Designing a minibinder for a Saccharophagus degradans exonuclease

The target is an exonuclease from Saccharophagus degradans: MERLVTNYFCPTVLDFEASGFASDSYPIEVGVVTYEGERYCSLIEPQTHWHHWDKSAEQLHGISRVQLHNAGRSVRSVCEQLNDLLAGHQVYSDAWVWDQRWLITLYDAARMQPSYTFSPIESIVTEQQLQKWDKEKQHVFKSVGGARHRASTDAYVIQQTYLNTRSDGVLVSAAPTLVPRVGAGRA

The starting minibinder is: MTIRQLFKQLIYILKYIDGSKYEFEESLEYVKDFLKDNGYMSDDDNLDDLFKEYLSDEDYEFIIEFRER

Backbone model:
Amino acid sequence: MERLVTNYFCPTVLDFEASGFASDSYPIEVGVVTYEGERYCSLIEPQTHWHHWDKSAEQLHGISRVQLHNAGRSVRSVCEQLNDLLAGHQVYSDAWVWDQRWLITLYDAARMQPSYTFSPIESIVTEQQLQKWDKEKQHVFKSVGGARHRASTDAYVIQQTYLNTRSDGVLVSAAPTLVPRVGAGRA
Amino acid sequence: MTIRQLFKQLIYILKYIDGSKYEFEESLEYVKDFLKDNGYMSDDDNLDDLFKEYLSDEDYEFIIEFRER
């Protein structure tokens, strides 16, 4: 016997733009959308020893090295703002293996620790959601438009993809309860 | 995180970058190091065997074709 239950969860999402994807890459922009819809986005001033730069990645994110120098916030300022915004929360990302390395790089440079947990979004996505994920992400991506993707826009796309791929109910294999749910789930 | 999920992230990265050989090789080394550090792969294991086991045929062909160019 199966019945539908509603999934109300809304994830807080963090995303990075980076100098590239190689092992010596570093974060250049961070973006967040909270479960309540609050957004944060900041360019990150590179450390003097952060040398990696991939031109193909620059074509995708649209951020120049001059822009980082002129408008980037210090690693400490960024980490303080993230810690204030995210204290005690579960935070998720779509490309967590790379984002985790960039988060570590950021916080090591700031000599700080995150105030939150950082987890792969796959840990909360069902198999049914995964099957729809790439198509819906592309759909949401197109709906937000723009030639340049701010990291907070990318975080929003990921959050909306989660919300748009979750079902109104999740099928559960249930033994009958001792007290019937009268009125609930009536079709 | 599963190996299949990790490889999906890798394939996404490689397809999204019109990848230089440097970015490709560094991404593979990073995935290999991640697998070893998390106990999914020993020093005796072969990454290509894991690719064969966990990637779709299409994604495996992508990796092989990219590597051989």

All structures and binding effects here are computed predictions, not measurements.

Problem: The starting design is our first template, the design each variant is built on and compared with. Its Q9, in helix 1, packs against target A95 and hydrogen-bonds to E122 and the backbone of W96 and V97. How does binding shift, if at all, with Q9A?

Solution: It is predicted to shift sharply downward, leaving no reliable pose. Alanine's side chain cannot form hydrogen bonds, so the helix probably loses an anchor.

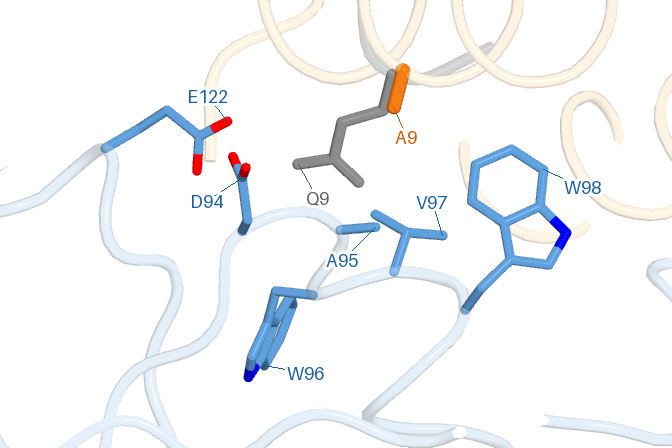
Q9A overlaid on the earlier pose near target W96, V97 and E122, with the old side chain gray, the new one orange and target residues blue. The close-ups each come from a single predicted structure, whose polar contacts are dashed; the discussion ignores those that don't recur across predictions.

Problem: Binder E23, in helix 2, hydrogen-bonds to target H52 and the backbone of F21 and A22, and lies against negatively charged D54. Would the E23L variant lose its grip?

Solution: Yes, its predicted grip loosens greatly, and its placement becomes uncertain. Leucine removes the charge repulsion, but the lost hydrogen bonds likely matter more.

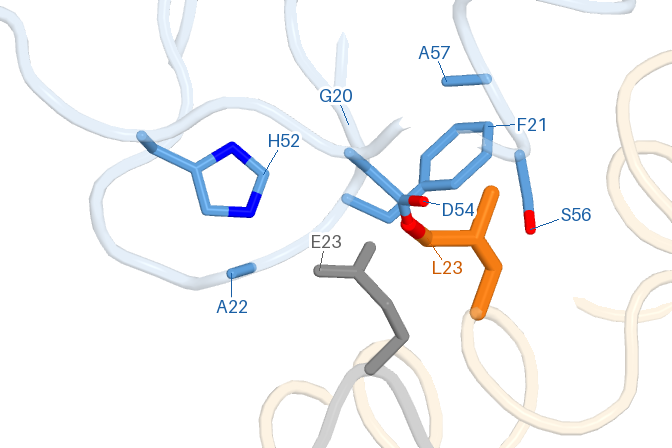
E23L beside target F21, A22, H52 and D54.

Problem: Binder K8, in helix 1, forms a salt bridge with target D134. Does K8Y improve or worsen binding?

Solution: It worsens predicted binding severely, and no convincing pose emerges. A neutral aromatic ring is presumably a poor replacement for a positive charge facing acidic residues.

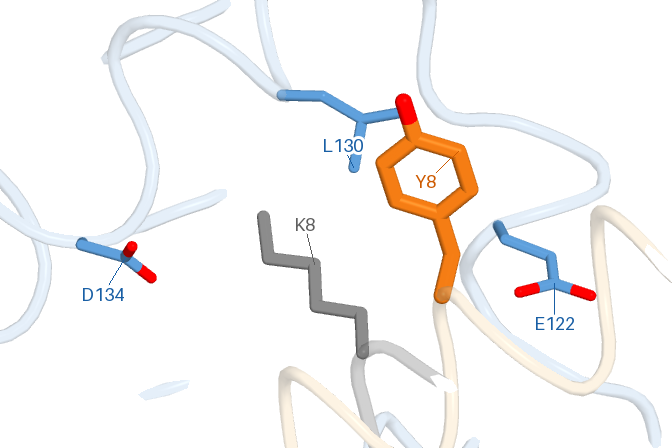
K8Y with target E122, L130 and D134.

Problem: Binder Q5, in helix 1, rests on target E122, while Y22, in helix 2, touches A22 and hydrogen-bonds to D24. Is Q5K/Y22V a neutral change?

Solution: No, it is predicted to be detrimental, with an uncertain pose. Valine cannot make the tyrosine's hydrogen bond, though either substitution could be responsible.

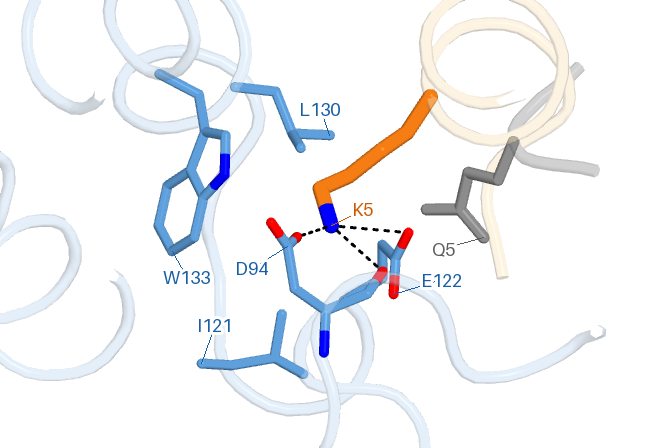
Q5K near target D94, E122 and W133.

Problem: The binder's terminal M1 lies on target V97 and P120, and Y16, in helix 1, leans on L60. Does M1I/Y16K push affinity up or down?

Solution: Up, in the prediction, so this becomes the template. I1 only grazes target V97, while K16 meets F21 as well as L60, and binder Y12 gains contact with A95. The added packing may help, but the two substitutions cannot be judged separately.

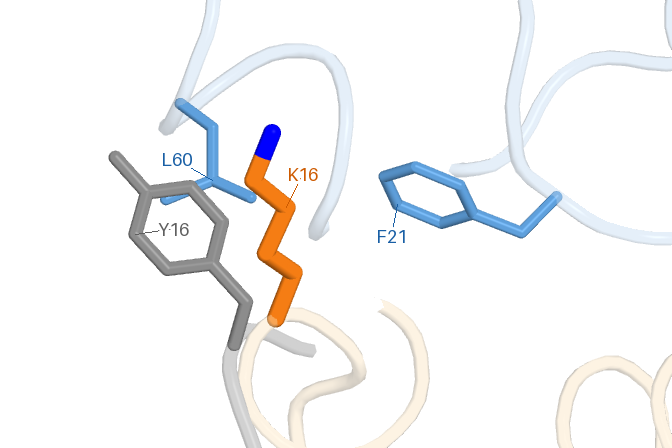
Y16K with target F21 and L60.

Problem: Binder Y22 bonds to target D24. Further along helix 2, Y30 packs against target V97, W98 and R101 and hydrogen-bonds to the V97 backbone. Would binding get stronger with Y22N/Y30D?

Solution: No, it is predicted to weaken drastically, without a dependable pose. Trading two rings for short polar groups probably sacrifices packing, and aspartate is an awkward neighbor for valine and tryptophan.

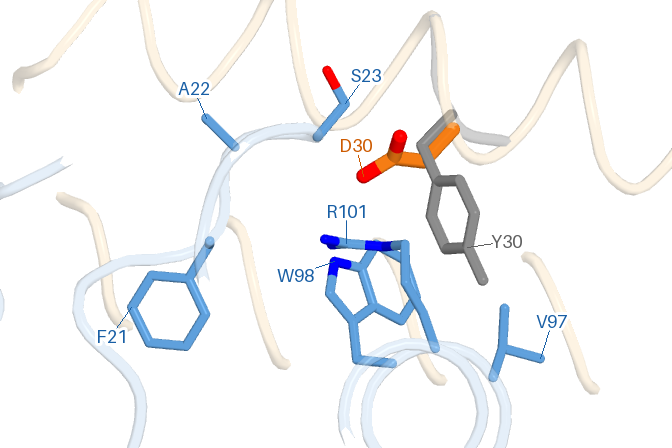
Y30D overlaid on the earlier pose near target V97, W98 and R101.

Problem: Binder I17, at the end of helix 1, touches target F21. How does binding shift with I17M?

Solution: Predicted binding hardly shifts, and the template stays. Methionine reaches target G20 as well as F21, while binder K16 trades its packing on F21 and L60 for a salt bridge with target E17. Gains and losses may cancel.

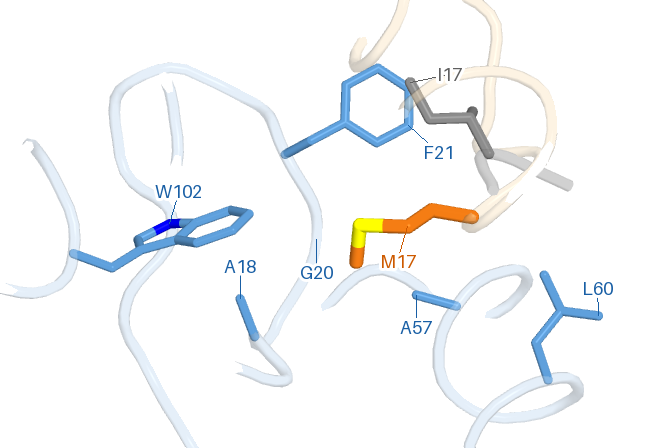
I17M near target G20 and F21, with the old binder overlaid on the new pose.

Problem: Binder D18, in the loop after helix 1, brushes target S56, and E23 bonds to H52 and the backbone of F21 and A22. Would D18W/E23S lose grip?

Solution: Yes, the modelled grip loosens, and the binder changes position. W18 finds no lasting partner. Binder S23 touches target F21 and bonds to D54, but lacks the glutamate's hydrogen bonds, and Y22 loses its bond to D24. Serine may be too short, though the tryptophan could share the blame.

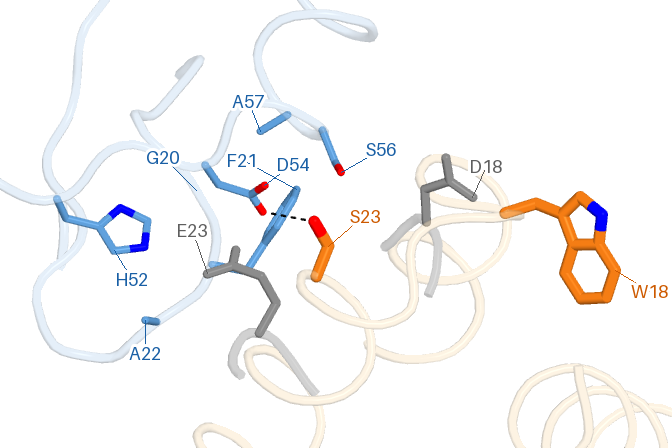
E23S and D18W near target F21, A22, H52, D54 and S56.

Problem: Binder I17 still contacts only target F21. Does I17F improve or worsen binding?

Solution: It improves predicted binding and becomes the template. The ring packs against target A18, G20, F21, A57 and W102, although binder K16 leaves F21 and L60. Phenylalanine seems to fill a hydrophobic pocket that isoleucine and methionine only partly occupy.

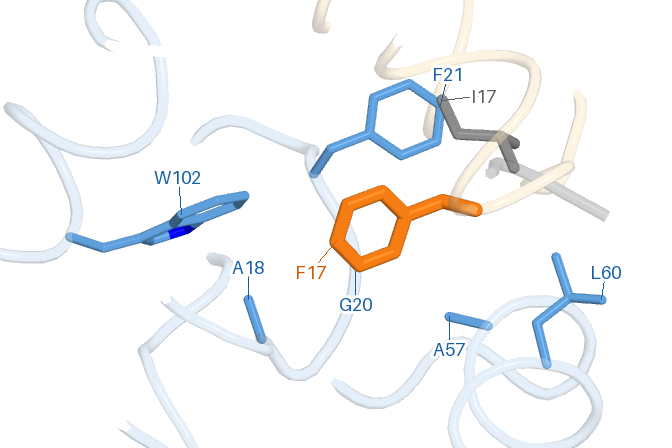
I17F among target A18, G20, F21, A57 and W102, with the old binder overlaid on the new pose.

Problem: Binder D18 now skims target S56 and L60, while Y22 rests on A22 and D24 and hydrogen-bonds to the latter. Is D18A/Y22F neutral?

Solution: No, the prediction is that it hurts. Binder A18 makes only glancing contacts, and F22 has no stable hold on the target. That suggests the tyrosine hydroxyl matters, although it is not tested alone.

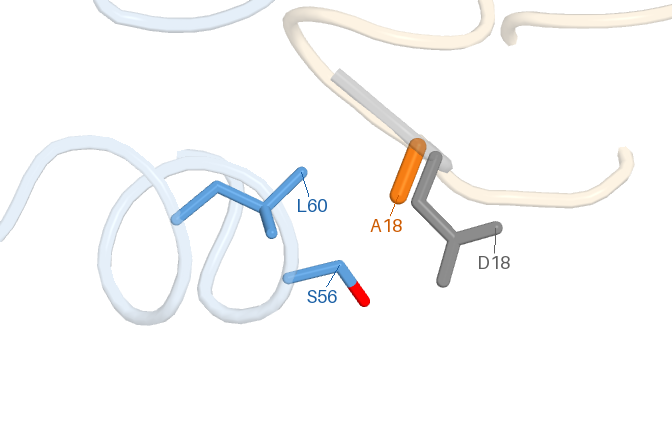
D18A with target S56 and L60.

Problem: Binder E26, in helix 2, touches target A22 and hydrogen-bonds to S23. Does E26D push affinity up or down?

Solution: Computed affinity goes up, giving a new template. Aspartate keeps both contacts, packs against target S23 and adds a bond to its backbone. The shorter acid apparently fits this loop better, even with binder E23 now near the like charge of target D24.

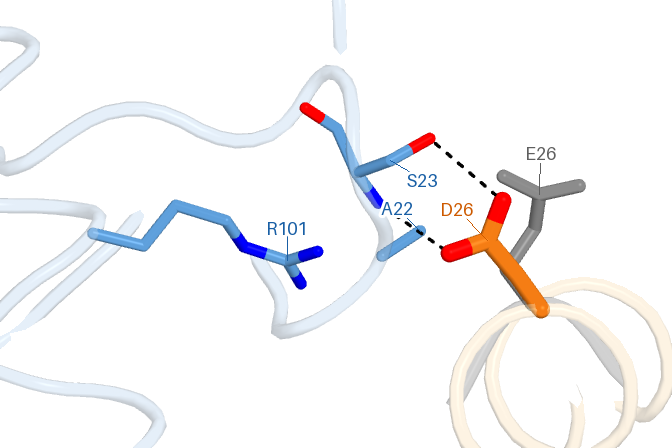
E26D with target A22, S23 and R101.

Problem: Binder S20, in the connecting loop, hydrogen-bonds to target D54 through both backbone and side chain. Would S20K make binding stronger?

Solution: No, predicted binding becomes much weaker. Despite its opposite charge, lysine scarcely reaches target D54, and both bonds vanish. This spot likely needs serine's compact geometry.

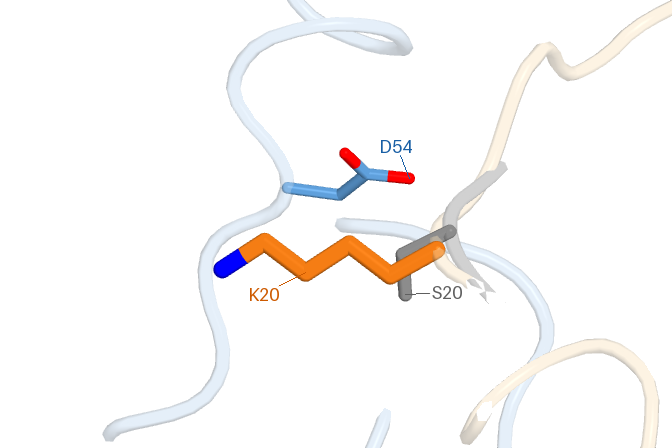
S20K with target D54.

Problem: Binder L10, in helix 1, packs against target W98, and Y22 retains its hold on A22 and D24. How does binding shift with L10I/Y22K?

Solution: It shifts far downward in the prediction. I10 still meets target W98, but K22 makes no persistent contact, and helix 1 packing rearranges, with L6 leaving target V97. Losing the tyrosine is a plausible cause, but the branched isoleucine may contribute.

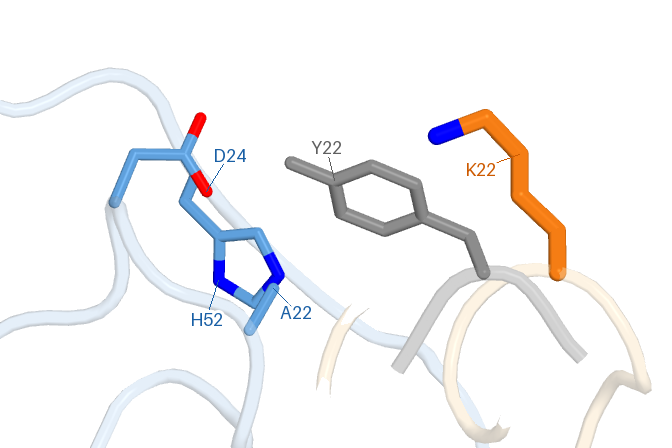
Y22K with target A22, D24 and H52.

Problem: Binder I1 touches target P120, and K8 pairs with D134. Would I1M/K8R lose grip?

Solution: No, the predicted grip tightens, and this becomes the template. The restored methionine covers target V97 and P120. Arginine leaves D134 for salt bridges with D94 and E122, plus a bond to the D94 backbone. Its broad charged tip probably suits this acidic patch, though methionine may share the credit.

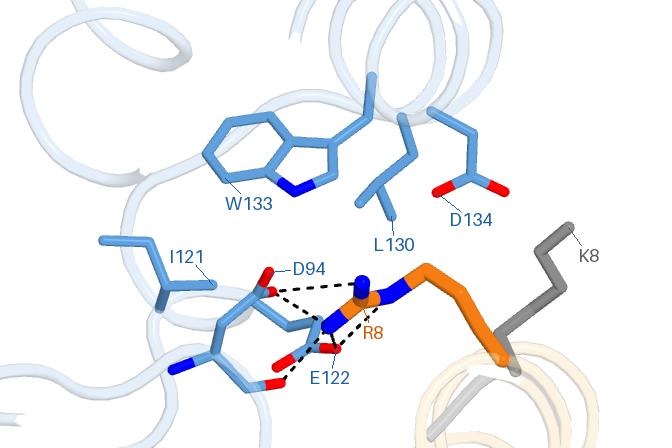
K8R near target D94, E122 and D134.

Problem: Binder Q5 rests on target E122, and F17 fills the pocket between F21, A57 and W102. Does Q5G/F17V improve or worsen binding?

Solution: It worsens predicted binding, so the template stays. Glycine keeps only a faint contact with target E122, and valine reaches only F21. The emptied pocket is a likely cost, and glycine may also destabilize the helix.

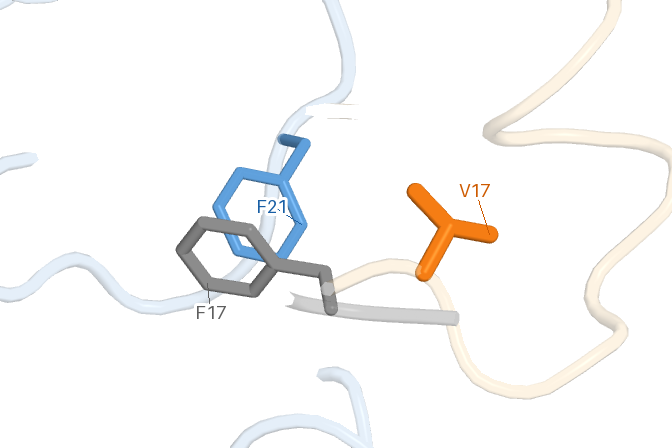
F17V beside target F21, with the old binder overlaid on the new pose.

The best design carries K8R/Y16K/I17F/E26D and is predicted to bind far better than the start, with a confidently modelled interface. Its sequence is: MTIRQLFRQLIYILKKFDGSKYEFEDSLEYVKDFLKDNGYMSDDDNLDDLFKEYLSDEDYEFIIEFRER

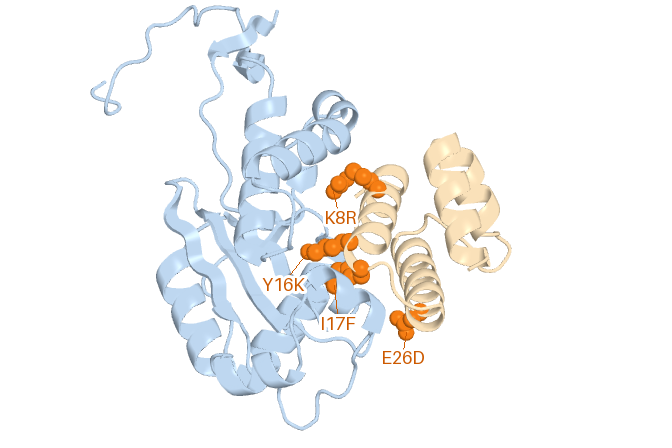
The final complex, with the target pale blue, the binder pale orange and side chains that differ from the start as orange spheres.

For this target, the predictions favor a hydrophobic center surrounded by well-fitted polar groups. Binder F17 fills the pocket by target F21 and W102, while L6, L10, I13 and Y30 cover V97 and W98. On helix 1, keep Q9 for its hydrogen bonds and a positive side chain at 8, with arginine reaching target D94 and E122. In the final model, binder K16 also forms a salt bridge with target D15.

Along the target's loops, the predictions favor a small serine at binder position 20 for D54, glutamate at 23 for H52 and the nearby backbone, and aspartate at 26 for S23. Tyrosine looks worth keeping at 22, although every replacement comes paired with another substitution. Avoid shrinking the aromatic side chains at 17 and 30, swapping hydrogen-bonding anchors for nonpolar groups, or assuming that a lysine will help just because an acid is nearby.